Changing a nanobody against a bacterial arsenate reductase

The target is a bacterial arsenate reductase: MSETLRIYHNARCSKSRAACALVREQGFEPEVVEYLKSPPSRSELAELLRKLGMPAVSIVRKGEDIYKSEYQGRELNEEQWLDAVVKHPILIERPIVVRGERAVVARPPERVLELLRD

The starting binder is a nanobody: QVQLQESGGGLVQPGGSLRLSCAASGRTLRFSYLGWFRQAPGKGREFVASILWLGGDTDYTDSVKGRFTISRDNAKNTMYLQMNNLKPEDTATYYCARENDYDDIFDERGYAHWGQGTQVTVSS

Predicted starting complex, target first:
């Protein structure tokens, strides 16, 4: 049974572009979510983190200007990080690829292959 | 562990052409973006063009669209920038680089492993 692959995509991101290309090279057509244009809700983000098996802080992009200006050096709990990422979607590490109950952060892009196995 | 080396720069008259090469050594480029940037004296380094090794997806800054073509030769592990209809505004040191973990393909912060640069001078 094959579920649709969903890719949380940023067109400026090299690894996000590569993940899309790799999925298509393998014969799959992903559902592409441009999460900066259509940000995930808080509940959607929480579900992504559950599927990833990762805390919110682990998907925070610490190289972004908003991280450096507002969050660097602060000790936030899980709910506070979730709030921060919902407020600032640019903080979301990409690409995140989801298939059913499984998800990966495709860094490197080849990690999408983990989701192609049943 | 990747090392990049540019070549092919020179002096050319307006309207002329040059072909830059970026020879890569080290590990595979299959899932990597490589890019060309340029820096004129007294200015910052600006994006020129990029290419995804897998599939050949390319992007260009507006001022070079239709005049410059980025390409790659997988067998030679080399990226090229064919520059046609050169203008004095294209005068700069041209650098190639490989994406890093920041990975914004239009921003120099998204690149590392910069080559030493090759000078392109367009002079009437």

Residues are numbered sequentially along each chain, not by an antibody scheme. All structures here are computer models, and every outcome is a prediction drawn from them, not a measurement.

The site includes a helical stretch of the target from Ser14 to Glu25 and the neighboring loops. Arg12, Lys15, Arg17, Arg61, Arg94 and Arg107 supply positive charge, while Ala18, Ala21, Leu22 and Pro109 offer nonpolar surface. The binder meets it with CDR1, CDR2 and an acidic CDR3.

Q: In CDR3, Asp103 touches the target's Cys13, shares a backbone hydrogen bond with Ser14, and forms salt bridges with Lys15, Arg94 and Arg107. Asp104 pairs with the target's Arg12. What happens with glutamine in place of Asp103 and leucine in place of Asp104?

A: The candidate is expected to be a much weaker binder, and the model finds no reliable placement for it. Removing negative charge from such a basic patch is the likely cause.

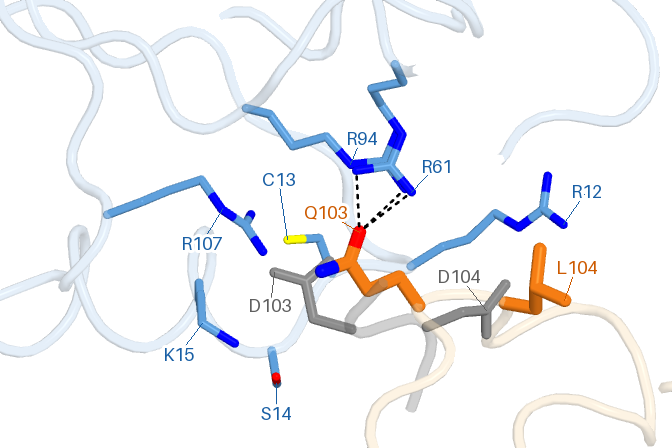
Gln103 and Leu104 near the target's Arg12, Lys15 and Arg94, with old side chains gray, new ones orange and target residues blue. Only one of the repeated predictions is pictured each time, with dashes for its possible hydrogen bonds; only those that persist from model to model count as bonds in the text.

Q: Leu54 in CDR2 rests on the target's Ala21. Ile105 in CDR3 lies against the target's Ser14 and Arg17 and bonds backbone to backbone with Arg12. What about valine in place of Leu54 and histidine in place of Ile105?

A: Binding is far less likely, by the model, and no convincing complex emerges. Valine may be too short, or histidine a poor fit for isoleucine's space.

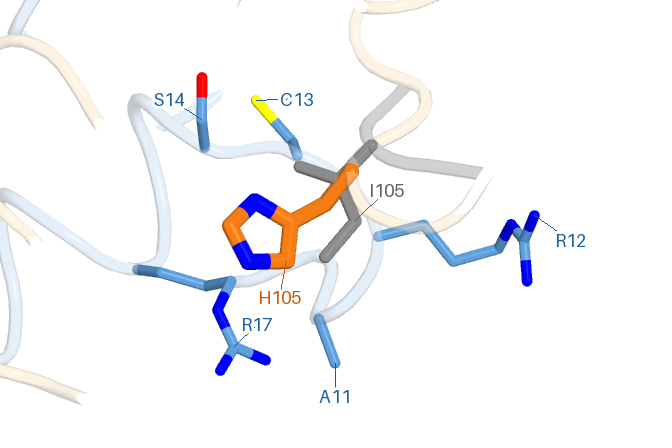
Histidine in place of Ile105, near the target's Arg12, Ser14 and Arg17.

Q: Phe31 in CDR1 covers the target's Leu22, Pro109 and Glu110. How does tyrosine in place of Phe31 fare, together with tyrosine in place of Asp103, which pairs with the basic patch?

A: This candidate is predicted to bind more weakly. Tyr31 keeps Leu22 and Glu110 but leaves Pro109, and Tyr103 makes no lasting contact. The binder's Asn100 and Asp101 also lose backbone hydrogen bonds. The missing salt bridges probably matter most.

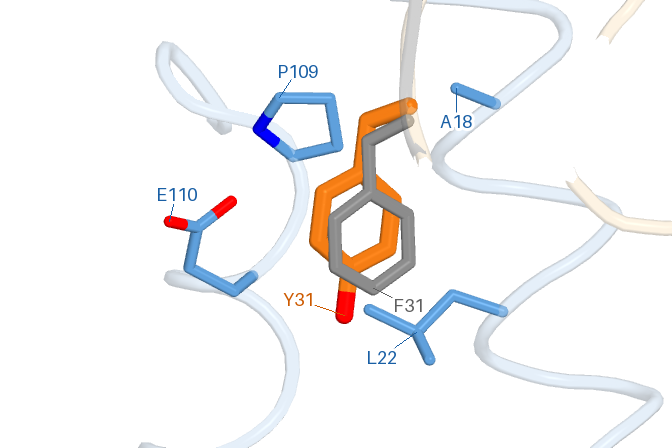
Tyrosine in place of Phe31, near the target's Leu22, Pro109 and Glu110.

Q: Phe106 in CDR3 leans on the target's Arg12. Suppose there is glutamate in place of Phe106 and phenylalanine in place of the salt-bridging Asp103. What follows?

A: Much weaker binding is predicted, with no dependable pose. The pair preserves the net charge, which suggests that where the acid sits matters, though losing the ring at 106 may also hurt.

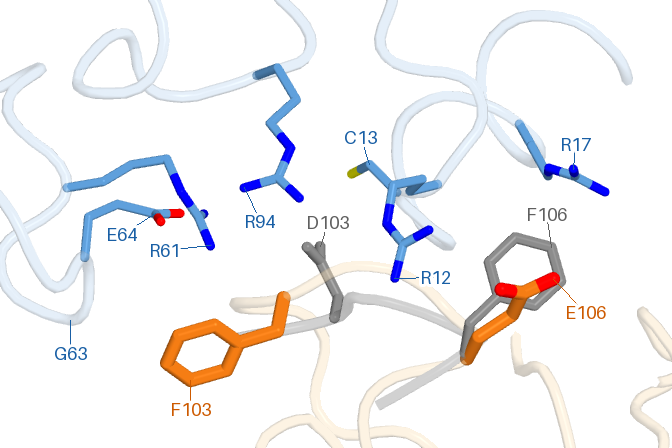
Phe103 and Glu106 laid onto the earlier design's pose, near the target's Arg12, Arg17 and Arg94.

Q: Asn100 in CDR3 hydrogen-bonds to the target's Lys15 through its backbone. What comes of glycine in place of Asn100, with leucine in place of Phe31, the ring over the target's Leu22, Pro109 and Glu110?

A: The candidate is expected to be a stronger binder and becomes the best design so far. Leu31 keeps Leu22 and Glu110, and Gly100 keeps the backbone bond. The binder's Leu54 now reaches Leu22, while Asp103 gains a salt bridge with Arg61, and both it and Asp101 lose theirs with Lys15. Smaller residues may let the loops settle more comfortably, but neither change can be credited alone.

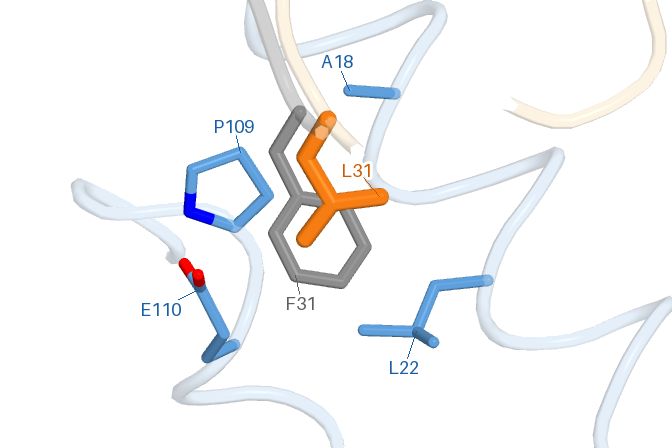
Leucine in place of Phe31, near the target's Leu22, Pro109 and Glu110.

Q: Tyr33 in CDR1 touches the target's Ser14 and Arg17, hydrogen-bonding to the latter. Glu99 in CDR3 hydrogen-bonds to Ser14 and pairs with Lys15. What about glutamine in place of Tyr33 and proline in place of Glu99?

A: Tighter binding is predicted, and both changes join Leu31 and Gly100 in the best design so far. Gln33 and Pro99 each rest on Ser14. The binder's Leu52 gains Arg17 and Tyr102 gains Arg61 and Gly63, but Asp57 and Asp103 give up polar contacts. The contacts alone do not explain the gain; proline may steady the base of CDR3.

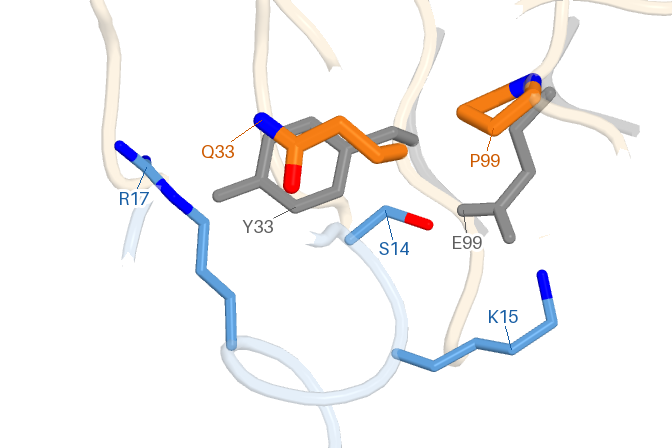
Gln33 and Pro99 near the target's Ser14, Lys15 and Arg17.

Q: Asp59 in CDR2 forms a salt bridge with the target's Arg17, and Gly100 holds Lys15 through its backbone. How do tyrosine in place of Asp59 and aspartate in place of Gly100 fare?

A: By the model, this candidate is much less likely to bind. Tyr59 lies against Arg17 and hydrogen-bonds to it, Asp100 retains the backbone bond, and the binder's Leu31 slips off Leu22. The lost charge pair may be costly, or the loop may prefer glycine's freedom.

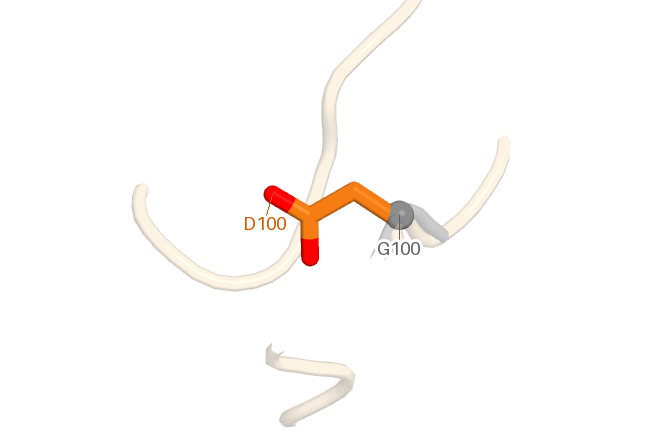
Aspartate in place of Gly100, with no target residue close enough to be drawn.

Q: Asp104 pairs with the target's Arg12, while Ile105 touches Arg12, Ser14 and Arg17. What happens with glutamine in place of Asp104 and aspartate in place of Ile105?

A: Expect a much weaker binder. Gln104 now hydrogen-bonds to Ser14 and Asp105 pairs with Arg94, while the binder's Pro99, Gly100 and Asp101 lose contacts. CDR3 appears to shift, and its new salt bridge seems a poor trade for the hold on Arg12.

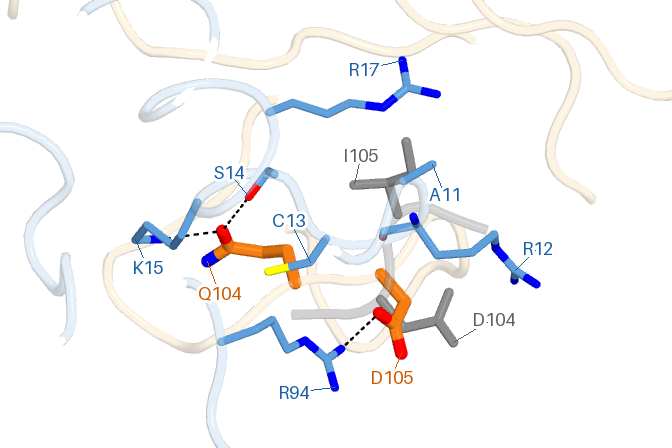
Gln104 and Asp105 near the target's Arg12, Ser14 and Arg94.

Q: Asp104 and Phe106 both lie against the target's Arg12, the aspartate through a salt bridge. What about isoleucine in place of Asp104 and leucine in place of Phe106?

A: The candidate is predicted to bind far more weakly. Ile104 still touches Arg12 but offers no charge, and Leu106 only grazes it. Although the binder's Gln33 and Asp103 gain polar contacts, Tyr102 lets go of Gly63 and Glu64. An acid and a flat ring probably suit arginine's flat, charged tip better than aliphatic chains do.

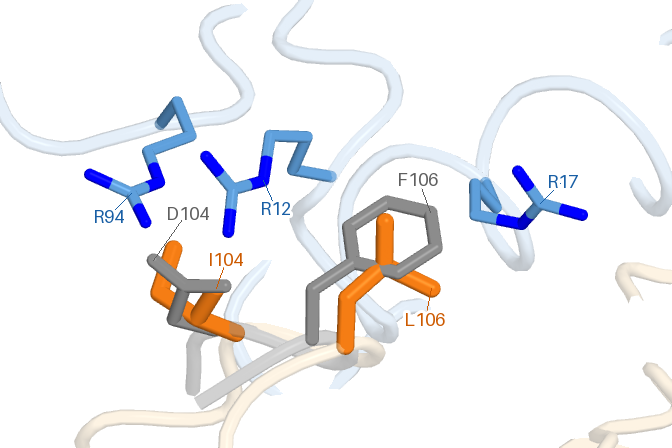
Ile104 and Leu106 near the target's Arg12.

Q: Leu31 touches the target's Leu22 and Glu110, and Gly100 bonds to Lys15. What follows from phenylalanine in place of Leu31 and glutamate in place of Gly100?

A: Binding becomes much less likely, by the model. Phe31 regains Pro109, but Glu100 hardly reaches Lys15. The binder's Leu54 loses Glu25 and Tyr102 loses its bond to Arg61. As with aspartate, an acid at 100 forms no salt bridge, so a side chain there may simply disturb the loop.

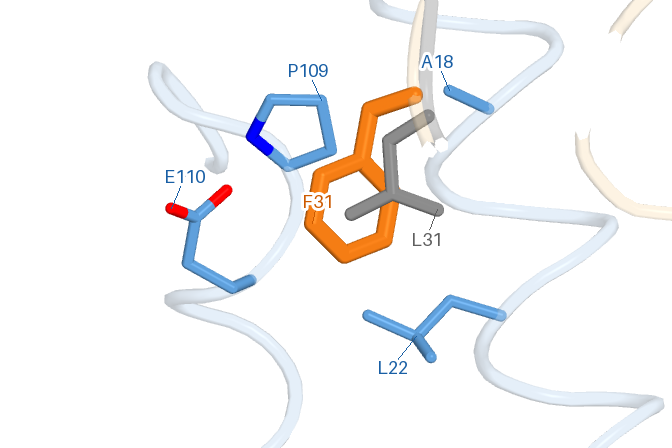
Phenylalanine in place of Leu31, near the target's Leu22, Pro109 and Glu110.

Q: Leu54 by now spans the target's Ala21, Leu22 and Glu25, while Gly55 beside it has no regular partner. How do isoleucine in place of Leu54 and aspartate in place of Gly55 fare?

A: The model makes this candidate more likely to bind, and it takes over as the best design so far. Ile54 keeps the same partners, Asp55 just brushes Ala21, and the binder's Asp57 recovers its salt bridge with Arg17. The pair may position CDR2 better, or the added charge may suit the basic site.

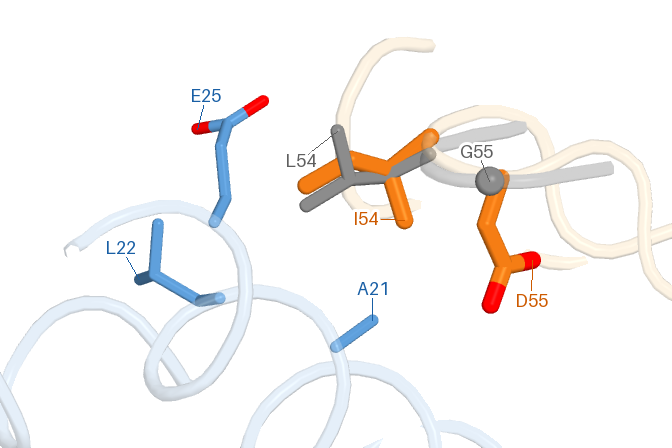
Ile54 and Asp55 near the target's Ala21, Leu22 and Glu25.

Q: Leu52 in CDR2 rests on the target's Arg17 and Ala18. Asp103 now hydrogen-bonds to the target's Ser14 and Arg94 and to the backbones of Ser14 and Lys15, and pairs with Lys15's charge. What about isoleucine in place of both Leu52 and Asp103?

A: A far weaker binder is expected, and the model cannot place it with confidence. Isoleucine's side chain can neither accept hydrogen bonds nor balance charge, which points to 103, though 52 may contribute.

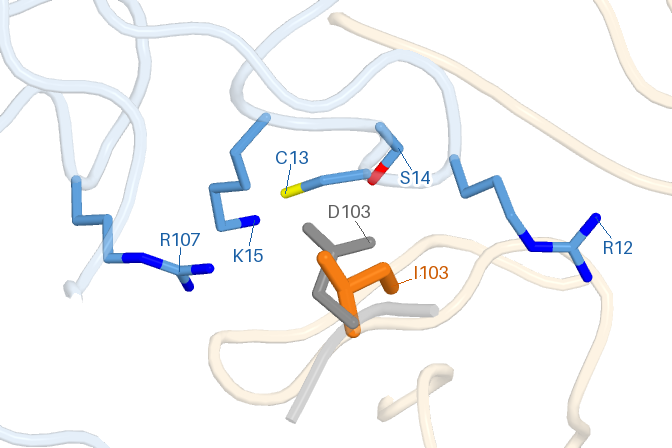
Isoleucine in place of Asp103, near the target's Cys13, Ser14 and Lys15.

Q: Ile54 lies along the target's Ala21, Leu22 and Glu25, and Asp103 sits against Cys13, Ser14 and Lys15. What happens with threonine in place of Ile54 and arginine in place of Asp103?

A: The prediction is much weaker binding, again without a trustworthy pose. Arginine probably meets repulsion from the basic patch, and threonine offers less nonpolar surface to the helix.

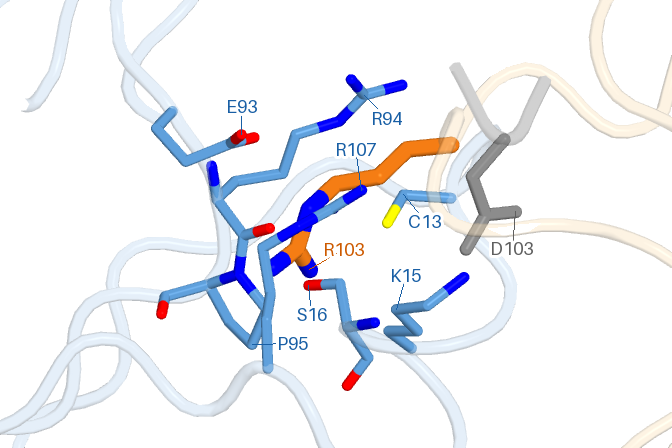
Arg103 laid onto the earlier design's pose, near the target's Lys15, Arg94 and Arg107.

Q: In CDR1, Leu31 touches the target's Leu22 and Glu110, and Gln33 touches Ser14. What comes of phenylalanine in place of both Leu31 and Gln33?

A: This candidate is less likely to bind, by the model. The rings reach only the same partners. The binder's Ile54 loses Ala21, Tyr102 loses its hydrogen bond to Glu64, and the salt bridge with Arg107 passes from Asp101 to Asp103. Extra bulk may nudge the other loops out of place.

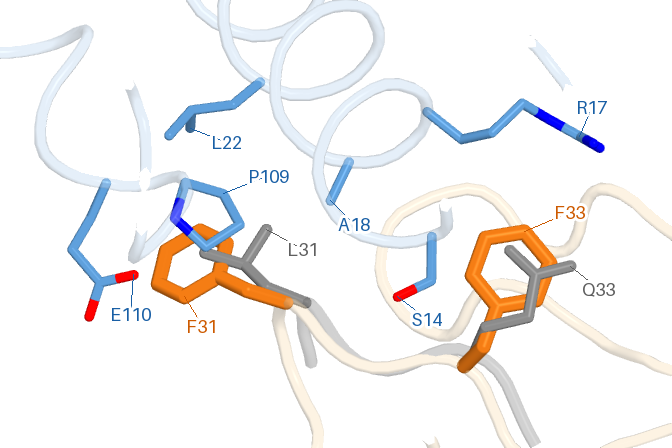
Phe31 and Phe33 near the target's Ser14, Leu22 and Glu110.

Q: With Leu31 on the target's Leu22 and Glu110, and Phe106 on its Arg12, how do alanine in place of Leu31 and tyrosine in place of Phe106 fare?

A: Predicted binding is about the same, and neither change is kept. Ala31 touches Pro109 instead, while Tyr106 stays on Arg12 and adds a hydrogen bond to Arg17. Both changes may be tolerated, or a loss and a gain may cancel.

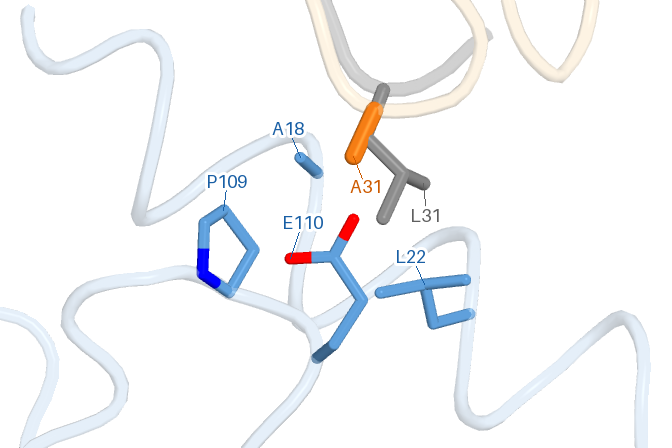
Alanine in place of Leu31, near the target's Leu22, Pro109 and Glu110.

The best design overall carries Leu31, Gln33, Ile54, Asp55, Pro99 and Gly100. It has a confidently modeled interface and is predicted to bind much more tightly than the starting nanobody.

Its sequence is: QVQLQESGGGLVQPGGSLRLSCAASGRTLRLSQLGWFRQAPGKGREFVASILWIDGDTDYTDSVKGRFTISRDNAKNTMYLQMNNLKPEDTATYYCARPGDYDDIFDERGYAHWGQGTQVTVSS

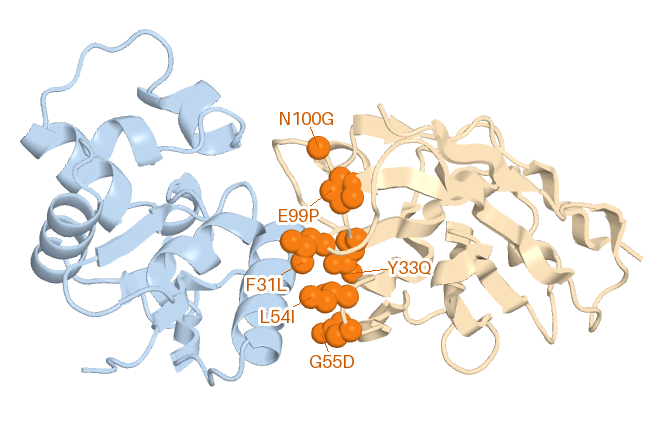
The final complex, with the target pale blue, the binder pale orange and the changed side chains as orange spheres.

What does this target want from a binder? Changes always came in pairs, so lessons about single positions are inferences. The predictions favor an acidic CDR3, with Asp103 against the target's Ser14 and Lys15 and Asp104 on Arg12; every candidate that replaced either was predicted to bind more weakly. They also favor nonpolar Ile105 and an aromatic ring at 106 beside Arg12, with proline and glycine at 99 and 100.

Along the helix, the models favor Leu52 and Ile54 for packing, Asp55 alongside, aspartates at 57 and 59 facing the target's Arg17, and non-aromatic residues at 31 and 33. The binder's Arg30, Asp101, Tyr102 and Arg109 also make contacts but were never varied. The predictions argue against neutral or positive residues at 103, losing the acid at 104, shortening 54, and placing acids at 100, 105 or 106. Negative charge appears to help only where the loop can present it properly.